# Nanobody mutations against an MpsC domain protein

Our target was the Na+-translocating membrane potential-generating system MpsC domain-containing protein from Thermoanaerobacteraceae.

Target sequence: MKGMLESKINEEMIKITKEAIGRGAEAAKTRICEDMIIVRLSKSLTHEERQIISTAEGKRLVKELRQLLDEILKPKFTEMIMRLTGCQVVGIYRDINPEKGEYVYLFILDKNLEEDLKSR

Starting nanobody, numbered sequentially along the chain: QVQLVESGGGSVQAGGSLRLSCAASGKTSDINMMGWFRQAPGKEREGVAALYIYLGKTYYADSVKGRFTVSLDNAKNTVYLQMNSLKPEDTALYYCAAAERVFKKGTAFENYDYWGQGTQVTVSA

Predicted complex (target, then binder):
């Protein structure tokens, strides 16, 4: 049951990146733990980003670009989490590792979803 | 857009069983809840059962609990309603419904986005 929802969130995260910003994430890995949903999202560097990432300035610029694009994604991810779970999202924490092309999201919910999924 | 088609209705004697089917087509990946509703002549439409697809939960109206079972066949995009120990008061037009958003009361018909045409179930004494 928990695994079905985690897989569905993976699919939705990838779909949203494709639809909202044109280039979709390659993979997502979701874990539901207590009142939290943790997502690791893999979106490889573009060829252009790879050319500049080895310099300090290039790294900064790639991270800034990805942070701005993430502002478009954030409300869409939040709505998706609420739509799939019926929970409210009361907090979000995010970070980007530009060199690895990795995003990390932590969604804090208004209830313990993990326990809710165990009950019938 | 999602299309829903019910089948499996018919006539049966009290104490008998029927299995209704609801085949979904279109953008079925957008659907997170499915529900069964019924309407008898002269009565209001009422929620019978709901299935929370990715939460793995089901809901049943008190009048059918223990007698009816809702289930999903993902490979066929089809939701079933197994109706056992049927009573004359179960006679109604049965509707399948689907929703894109999860909501707590699976019997709240105004929250469902898509509806089938209905299939008649008649239970004789």
């Amino acid at each position: 049951m928990k695994g079905m929802l985690e897989s569905k969130i993976n699919e939705e995260m990838i779909k949203i990146t494709k639809e909202a910003i044109g280039r979709g994430a390659e993979a997502a890995k979701t874990r539901i733990c207590e009142d939290m949903i943790i997502v690791r999202l893999s979106k490889s560097l573009t060829h252009e980003e790879r050319q500049i990432i080895s310099t300090a300035e290039g790294k900064r610029l790639v991270k800034e670009l990805r942070q701005l694009l993430d502002e478009i994604l954030k409300p869409k991810f939040t709505e998706m989490i609420m739509r799939l779970t019926g929970c409210q999202v009361v907090g979000i924490y995010r970070d980007i590792n530009p060199e690895k092309g990795e995003y990390v999201y932590l969604f804090i919910l208004d209830k313990n979803l993990e326990e809710d999924l165990k009950s019938r | 857009q999602v299309q829903l088609v019910e089948s499996g209705g018919g006539s049966v004697q009290a104490g008998g069983s029927l299995r209704l089917s609801c085949a979904a087509s279109g953008k079925t990946s957008d659907i997170n809840m499915m529900g069964w509703f019924r309407q008898a002549p002269g009565k209001e439409r009422e929620g019978v059962a709901a299935l929370y697809i990715y939460l793995g939960k089901t809901y049943y109206a008190d009048s059918v609990k223990g007698r009816f079972t809702v289930s999903l066949d993902n490979a066929k995009n089809t939701v079933y309603l197994q109706m056992n120990s049927l009573k004359p008061e179960d006679t109604a037009l049965y509707y399948c419904a689907a929703a894109e958003r999860v909501f707590k009361k699976g019997t709240a018909f105004e929250n469902y986005d898509y509806w089938g045409q209905g299939t008649q179930v008649t239970v004789s004494a």

Every structure and binding outcome here was computed, and nothing was measured.

## S29R+L55H

With S29R+L55H in place, predicted binding fell sharply. In the starting design, CDR1's S29 made a backbone hydrogen bond to target K8, and CDR2's L55 rested against target L117. The mutant could not be placed reliably. Polar histidine may have suited that greasy contact poorly, though arginine's bulk could also have mattered.

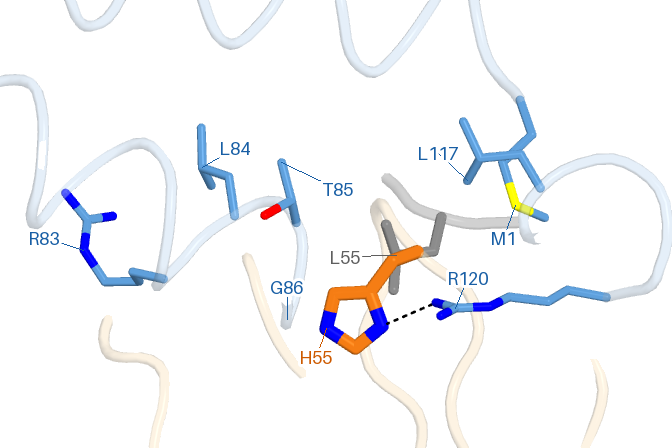
L55H near target L117 and T85, with the old side chain gray, the new one orange and target residues blue. In every panel, a dashed line is a polar contact in that particular model; only those that persist from model to model count as bonds in the text.

## D30S+Y54A+R101L

Computationally, this mutant bound far less favorably than the starting design. It removed two salt bridges, from D30 to target K15 and from CDR3's R101 to target E79, along with the Y54 ring that lay against target L5 and K8. No dependable pose emerged, and we could not separate the three losses.

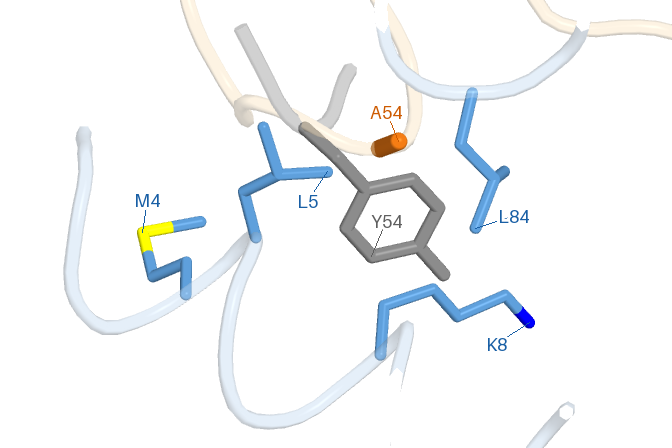
Y54A beside target L5 and K8.

## G56K+R101K

Given G56K+R101K, the model expected greatly diminished binding. G56 had only grazed target M1. Lysine at 101 kept the charge but lacked arginine's broad, flat tip, which may have mattered beside target E79 and R83. The mutant's position was too uncertain to tell.

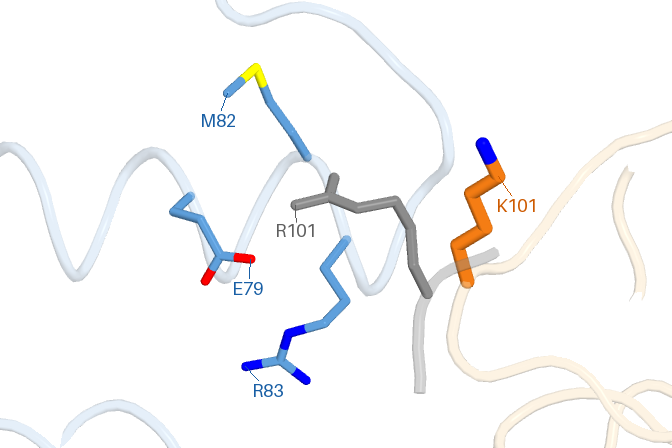
R101K near target E79 and R83.

## I53K+Y54V

With I53K+Y54V, predicted binding dropped steeply, and no reliable complex formed. I53 had scarcely reached target M4, but valine at 54 was probably too short to replace the ring against target L5 and K8.

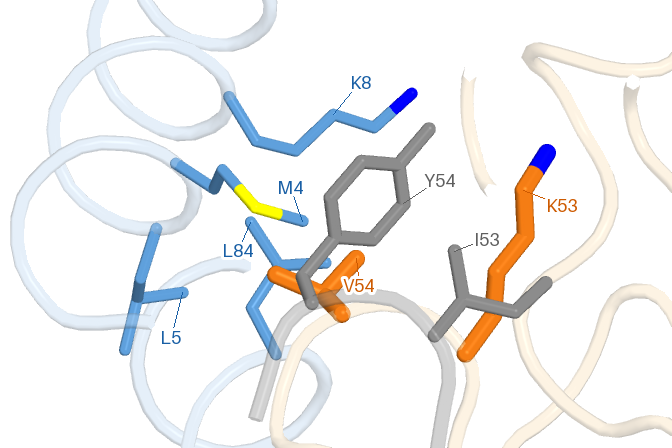
I53K+Y54V near target M4, L5 and K8.

## G56E+G106P

Computationally, this mutant bound better than the starting design. Where glycine had brushed target M1, E56 now lay against both M1 and M4. Position 106 made no lasting target contact either way, although proline may have stiffened CDR3. We could not divide the credit, and both mutations entered the current lead.

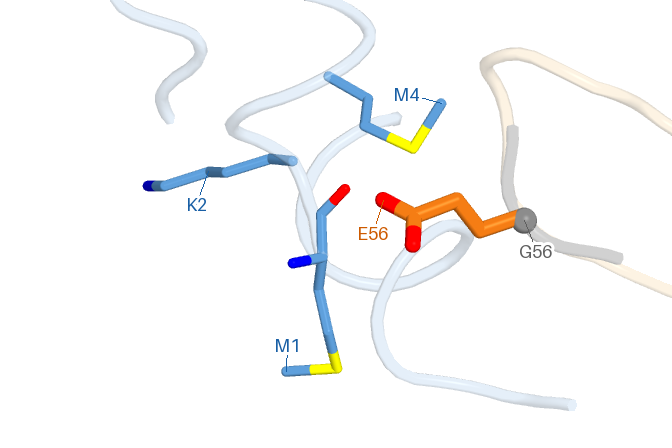
G56E beside target M1 and M4.

## N32R+Y54L

Given N32R+Y54L, the model expected much weaker binding than for the current lead and found no trustworthy pose. CDR1's N32 had sat lightly against target K8, R83 and L84, so arginine risked repulsion from two positive neighbors. Leucine also removed the ring that covered target M4, L5 and K8.

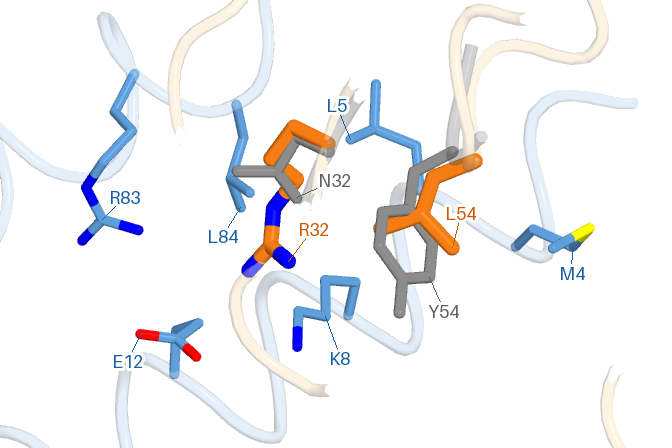
N32R+Y54L, overlaid on the earlier pose, near target M4, K8 and R83.

## Y54D+K57T

With Y54D+K57T in place, predicted binding fell heavily, and the placement became uncertain. Aspartate offered little to the nonpolar surface of target M4 and L5. Threonine probably could not reach as K57 had, to hydrogen-bond with target S119 and the backbone of D116.

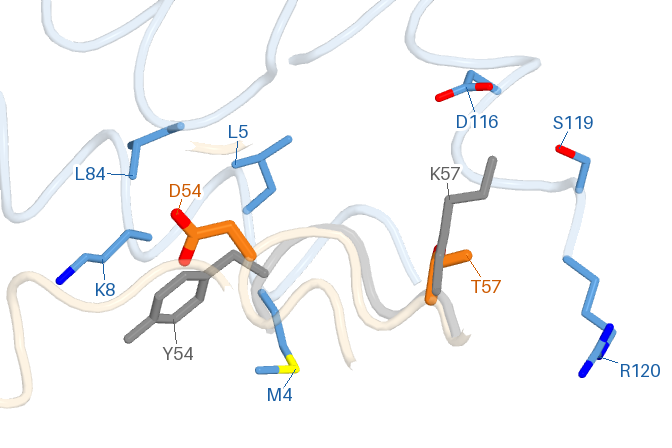
Y54D+K57T, overlaid on the earlier pose, near target L5, K8, D116 and S119.

## E100D+R101Y

Computationally, this mutant compared very poorly with the current lead. E100 had only skimmed target R83, whereas D100 gained a salt bridge and a backbone hydrogen bond there. Y101 leaned on R83 as arginine had. But the pose shifted, and K57 lost its bond to target S119. Local gains apparently could not make up for a changed overall fit.

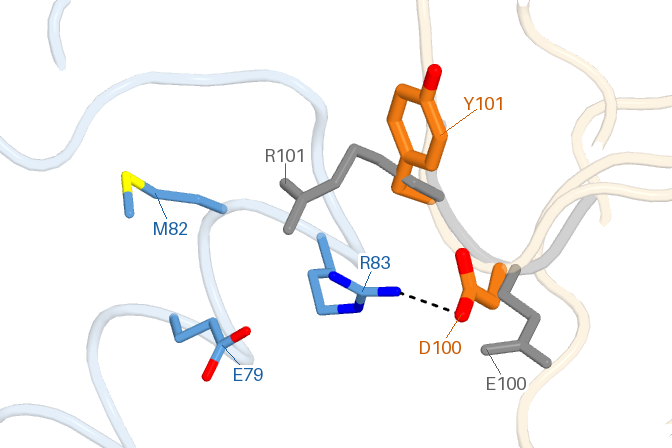
E100D+R101Y near target E79 and R83.

## N32F+E56G

Given N32F+E56G, the model expected improved binding. F32 settled against target R83 and L84, which asparagine had hardly touched. A ring plausibly suited both leucine and the long arginine side chain. Restoring G56 gave up the target M4 contact and most of that with M1.

Nearby, Y54 traded target L5 for L84, L55 picked up L5, and E100 gained a backbone hydrogen bond to R83, while K57 lost S119. F32 seemed the likelier contributor, but was not tested alone. The current lead now carried N32F+G106P.

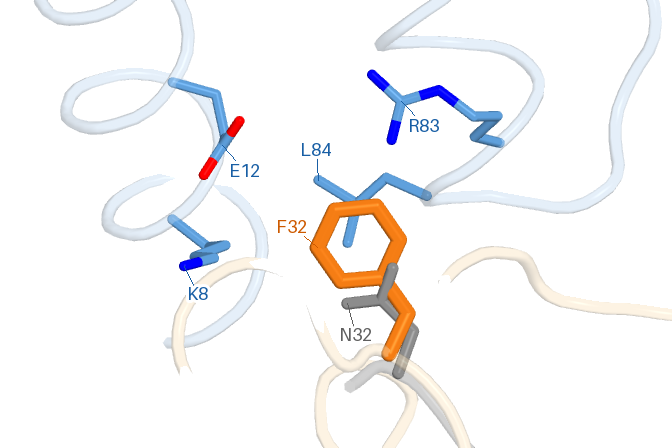
N32F beside target R83 and L84.

## Y54W+L55Y+K57H

With these mutations, predicted binding fell far below the current lead's, leaving no dependable pose. Larger rings may have crowded the places where Y54 met target M4, K8 and L84 and where L55 met target L5 and L117. Histidine also replaced the lysine that reached target D116 and R120.

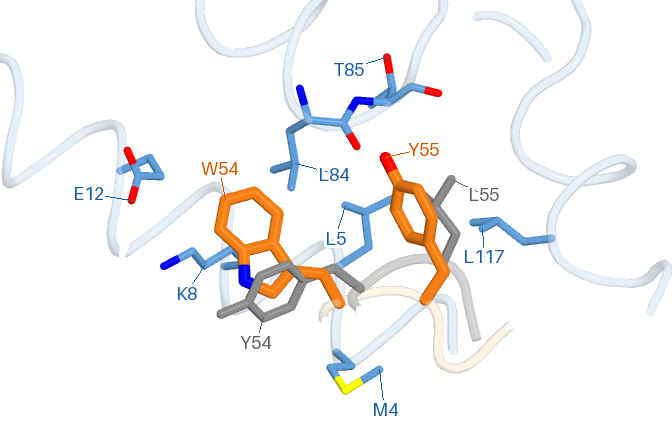
Y54W+L55Y, overlaid on the earlier pose, near target K8, L84 and L117.

## K57Y+T107L

Computationally, this mutant bound far worse than the current lead. K57 had hydrogen-bonded to the backbone of target D116 and touched R120, while CDR3's T107 had no steady target partner. With the mutant's placement unresolved, the contacts could not tell us which mutation mattered.

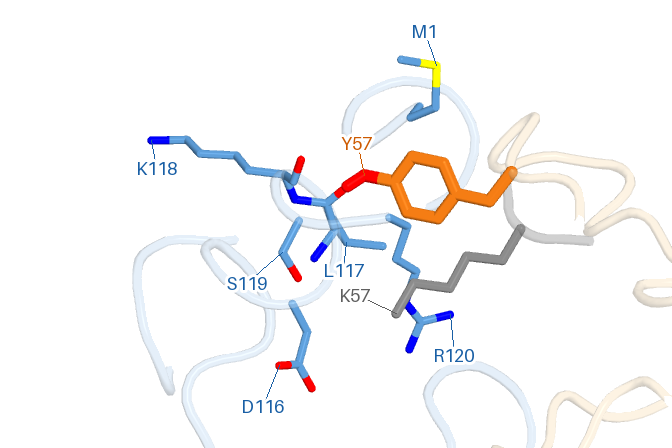
K57Y near target D116, L117 and R120.

## S29Y+R101W

Given S29Y+R101W, the model expected severely diminished binding and could not settle on a pose. Large rings replaced the small serine whose backbone bonded to target K8 and the flexible arginine alongside target R83. Either may have been hard to accommodate.

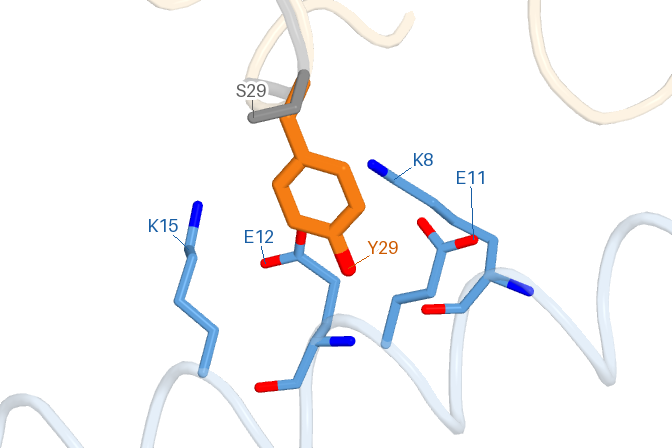
S29Y, overlaid on the earlier pose, near target K8 and E12.

## F32Y+L55W

With F32Y+L55W in place, predicted binding fell. Yet Y32 kept the contacts with target R83 and L84 and added a hydrogen bond to R83. W55 retained target L5 and L117, spread onto T85, L113 and D116, and bonded to the L84 backbone.

Y54 exchanged target L84 for L5, and K57 regained S119. This richer interface did not explain the decline, and we kept the current lead.

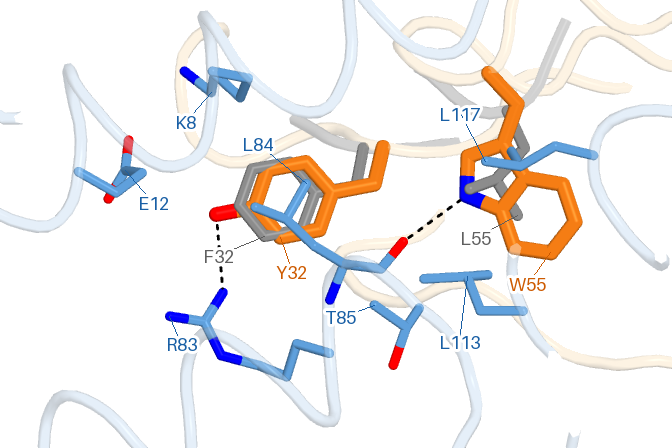
F32Y+L55W near target R83, L84, L113 and L117.

## F32Y+Y54F+K57R

Computationally, this mutant bound much less favorably than the current lead. The rings at 32 and 54 kept their target partners. R57, however, lost lysine's contact and backbone bond with target D116 and sat close to positively charged R120. Repulsion was a plausible cause, though the two hydroxyl changes could have contributed.

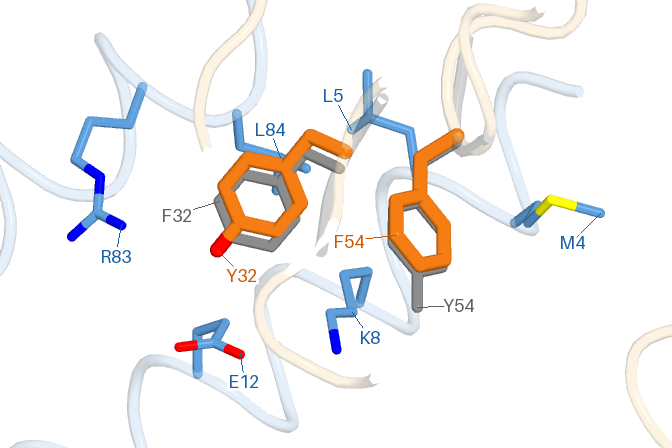
F32Y+Y54F near target M4, K8, R83 and L84.

## G56D+R101M

Given G56D+R101M, the model expected far poorer binding, with no reliable placement. Aspartate added charge at the edge of target M1, and methionine removed it beside target R83. Glutamate had been tolerated at 56, so suspicion leaned toward losing R101, without proof.

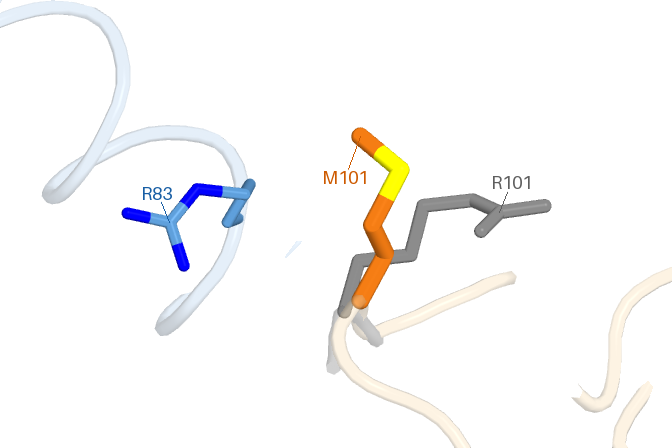
R101M, overlaid on the earlier pose, beside target R83.

## S29T+F32L+Y54H

With S29T+F32L+Y54H, predicted binding dropped sharply, and the pose was uncertain. Threonine added a branch near target K8. Leucine at 32 and histidine at 54 shrank two side chains that shared target L84, possibly leaving that patch poorly covered.

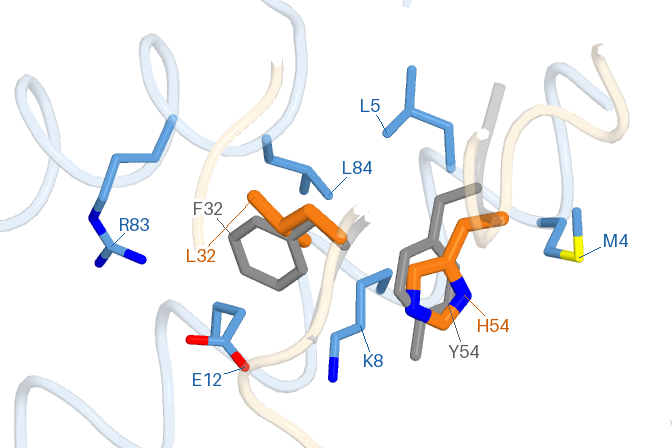
F32L+Y54H, overlaid on the earlier pose, near target K8, R83 and L84.

## Y52A+K57Y+F103P

Computationally, this mutant bound more favorably than the current lead. Y57 gave up lysine's backbone bond to target D116 but lay across D116, L117 and R120, with no positive charge to oppose the arginine. Neighboring Y59 gained contact and a hydrogen bond with R120, while V102 lost target T85.

Positions 52 and 103 had no steady target contacts before or after, so they may have acted through loop shape. Recall that K57Y had fared badly alongside T107L: its companions evidently mattered. All three mutations were carried forward.

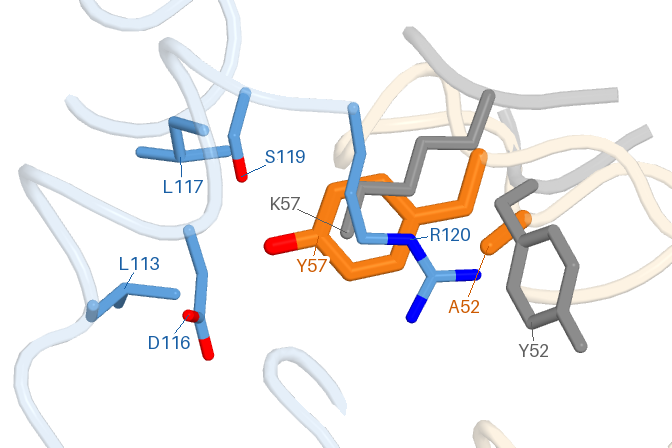
Y52A+K57Y near target D116, L117 and R120.

## I53T+V102A

Given I53T+V102A, the model expected greatly weakened binding and gave no secure pose. I53 had only brushed target M4, while V102 touched target G86 and formed a backbone-to-backbone hydrogen bond with R83. Alanine could still make that bond in principle, so lost bulk or altered loop support seemed more likely causes.

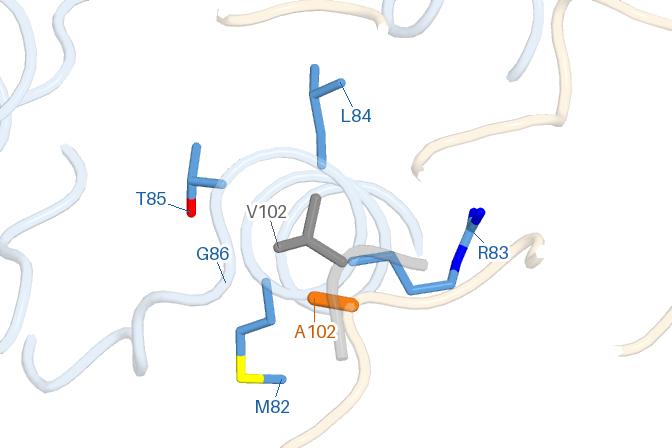
V102A, overlaid on the earlier pose, near target R83 and G86.

## What the predictions favored

The best design overall carried N32F+Y52A+K57Y+F103P+G106P. Its interface was confidently modelled, and its predicted binding was far better than at the start.

Final sequence: QVQLVESGGGSVQAGGSLRLSCAASGKTSDIFMMGWFRQAPGKEREGVAALAIYLGYTYYADSVKGRFTVSLDNAKNTVYLQMNSLKPEDTALYYCAAAERVPKKPTAFENYDYWGQGTQVTVSA

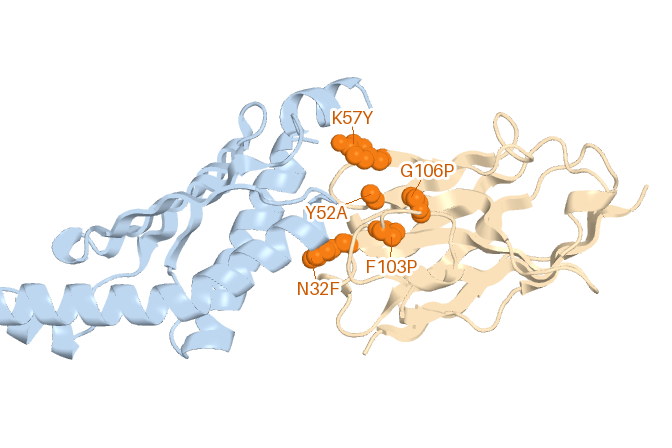
The final complex, with the target pale blue, the binder pale orange and side chains changed from the start shown as orange spheres.

So what did this target want? The predictions favored a nonpolar and aromatic center: binder F32 against target R83 and L84, Y54 against M4, K8 and L84, and L55 against L5, T85 and L117. Beside it, they favored tyrosines at 57 and 59 around target R120, in a design that also had A52, P103 and P106.

Polar contacts framed that center. Binder S29 bonded through its backbone to target K8, and the backbones of E100 and V102 bonded to R83. Salt bridges joined binder D30 to target K15 and R101 to E79, despite like charges nearby at target E12 and R83.

Every mutant that replaced binder S29, I53, Y54, L55 or R101 was predicted to bind worse, though each carried other mutations too. With that caveat, the predictions favored keeping those residues and a valine at 102, and avoiding arginine at 32 or 57, larger rings at 54 or 55, and extra contacts that came with a shifted pose.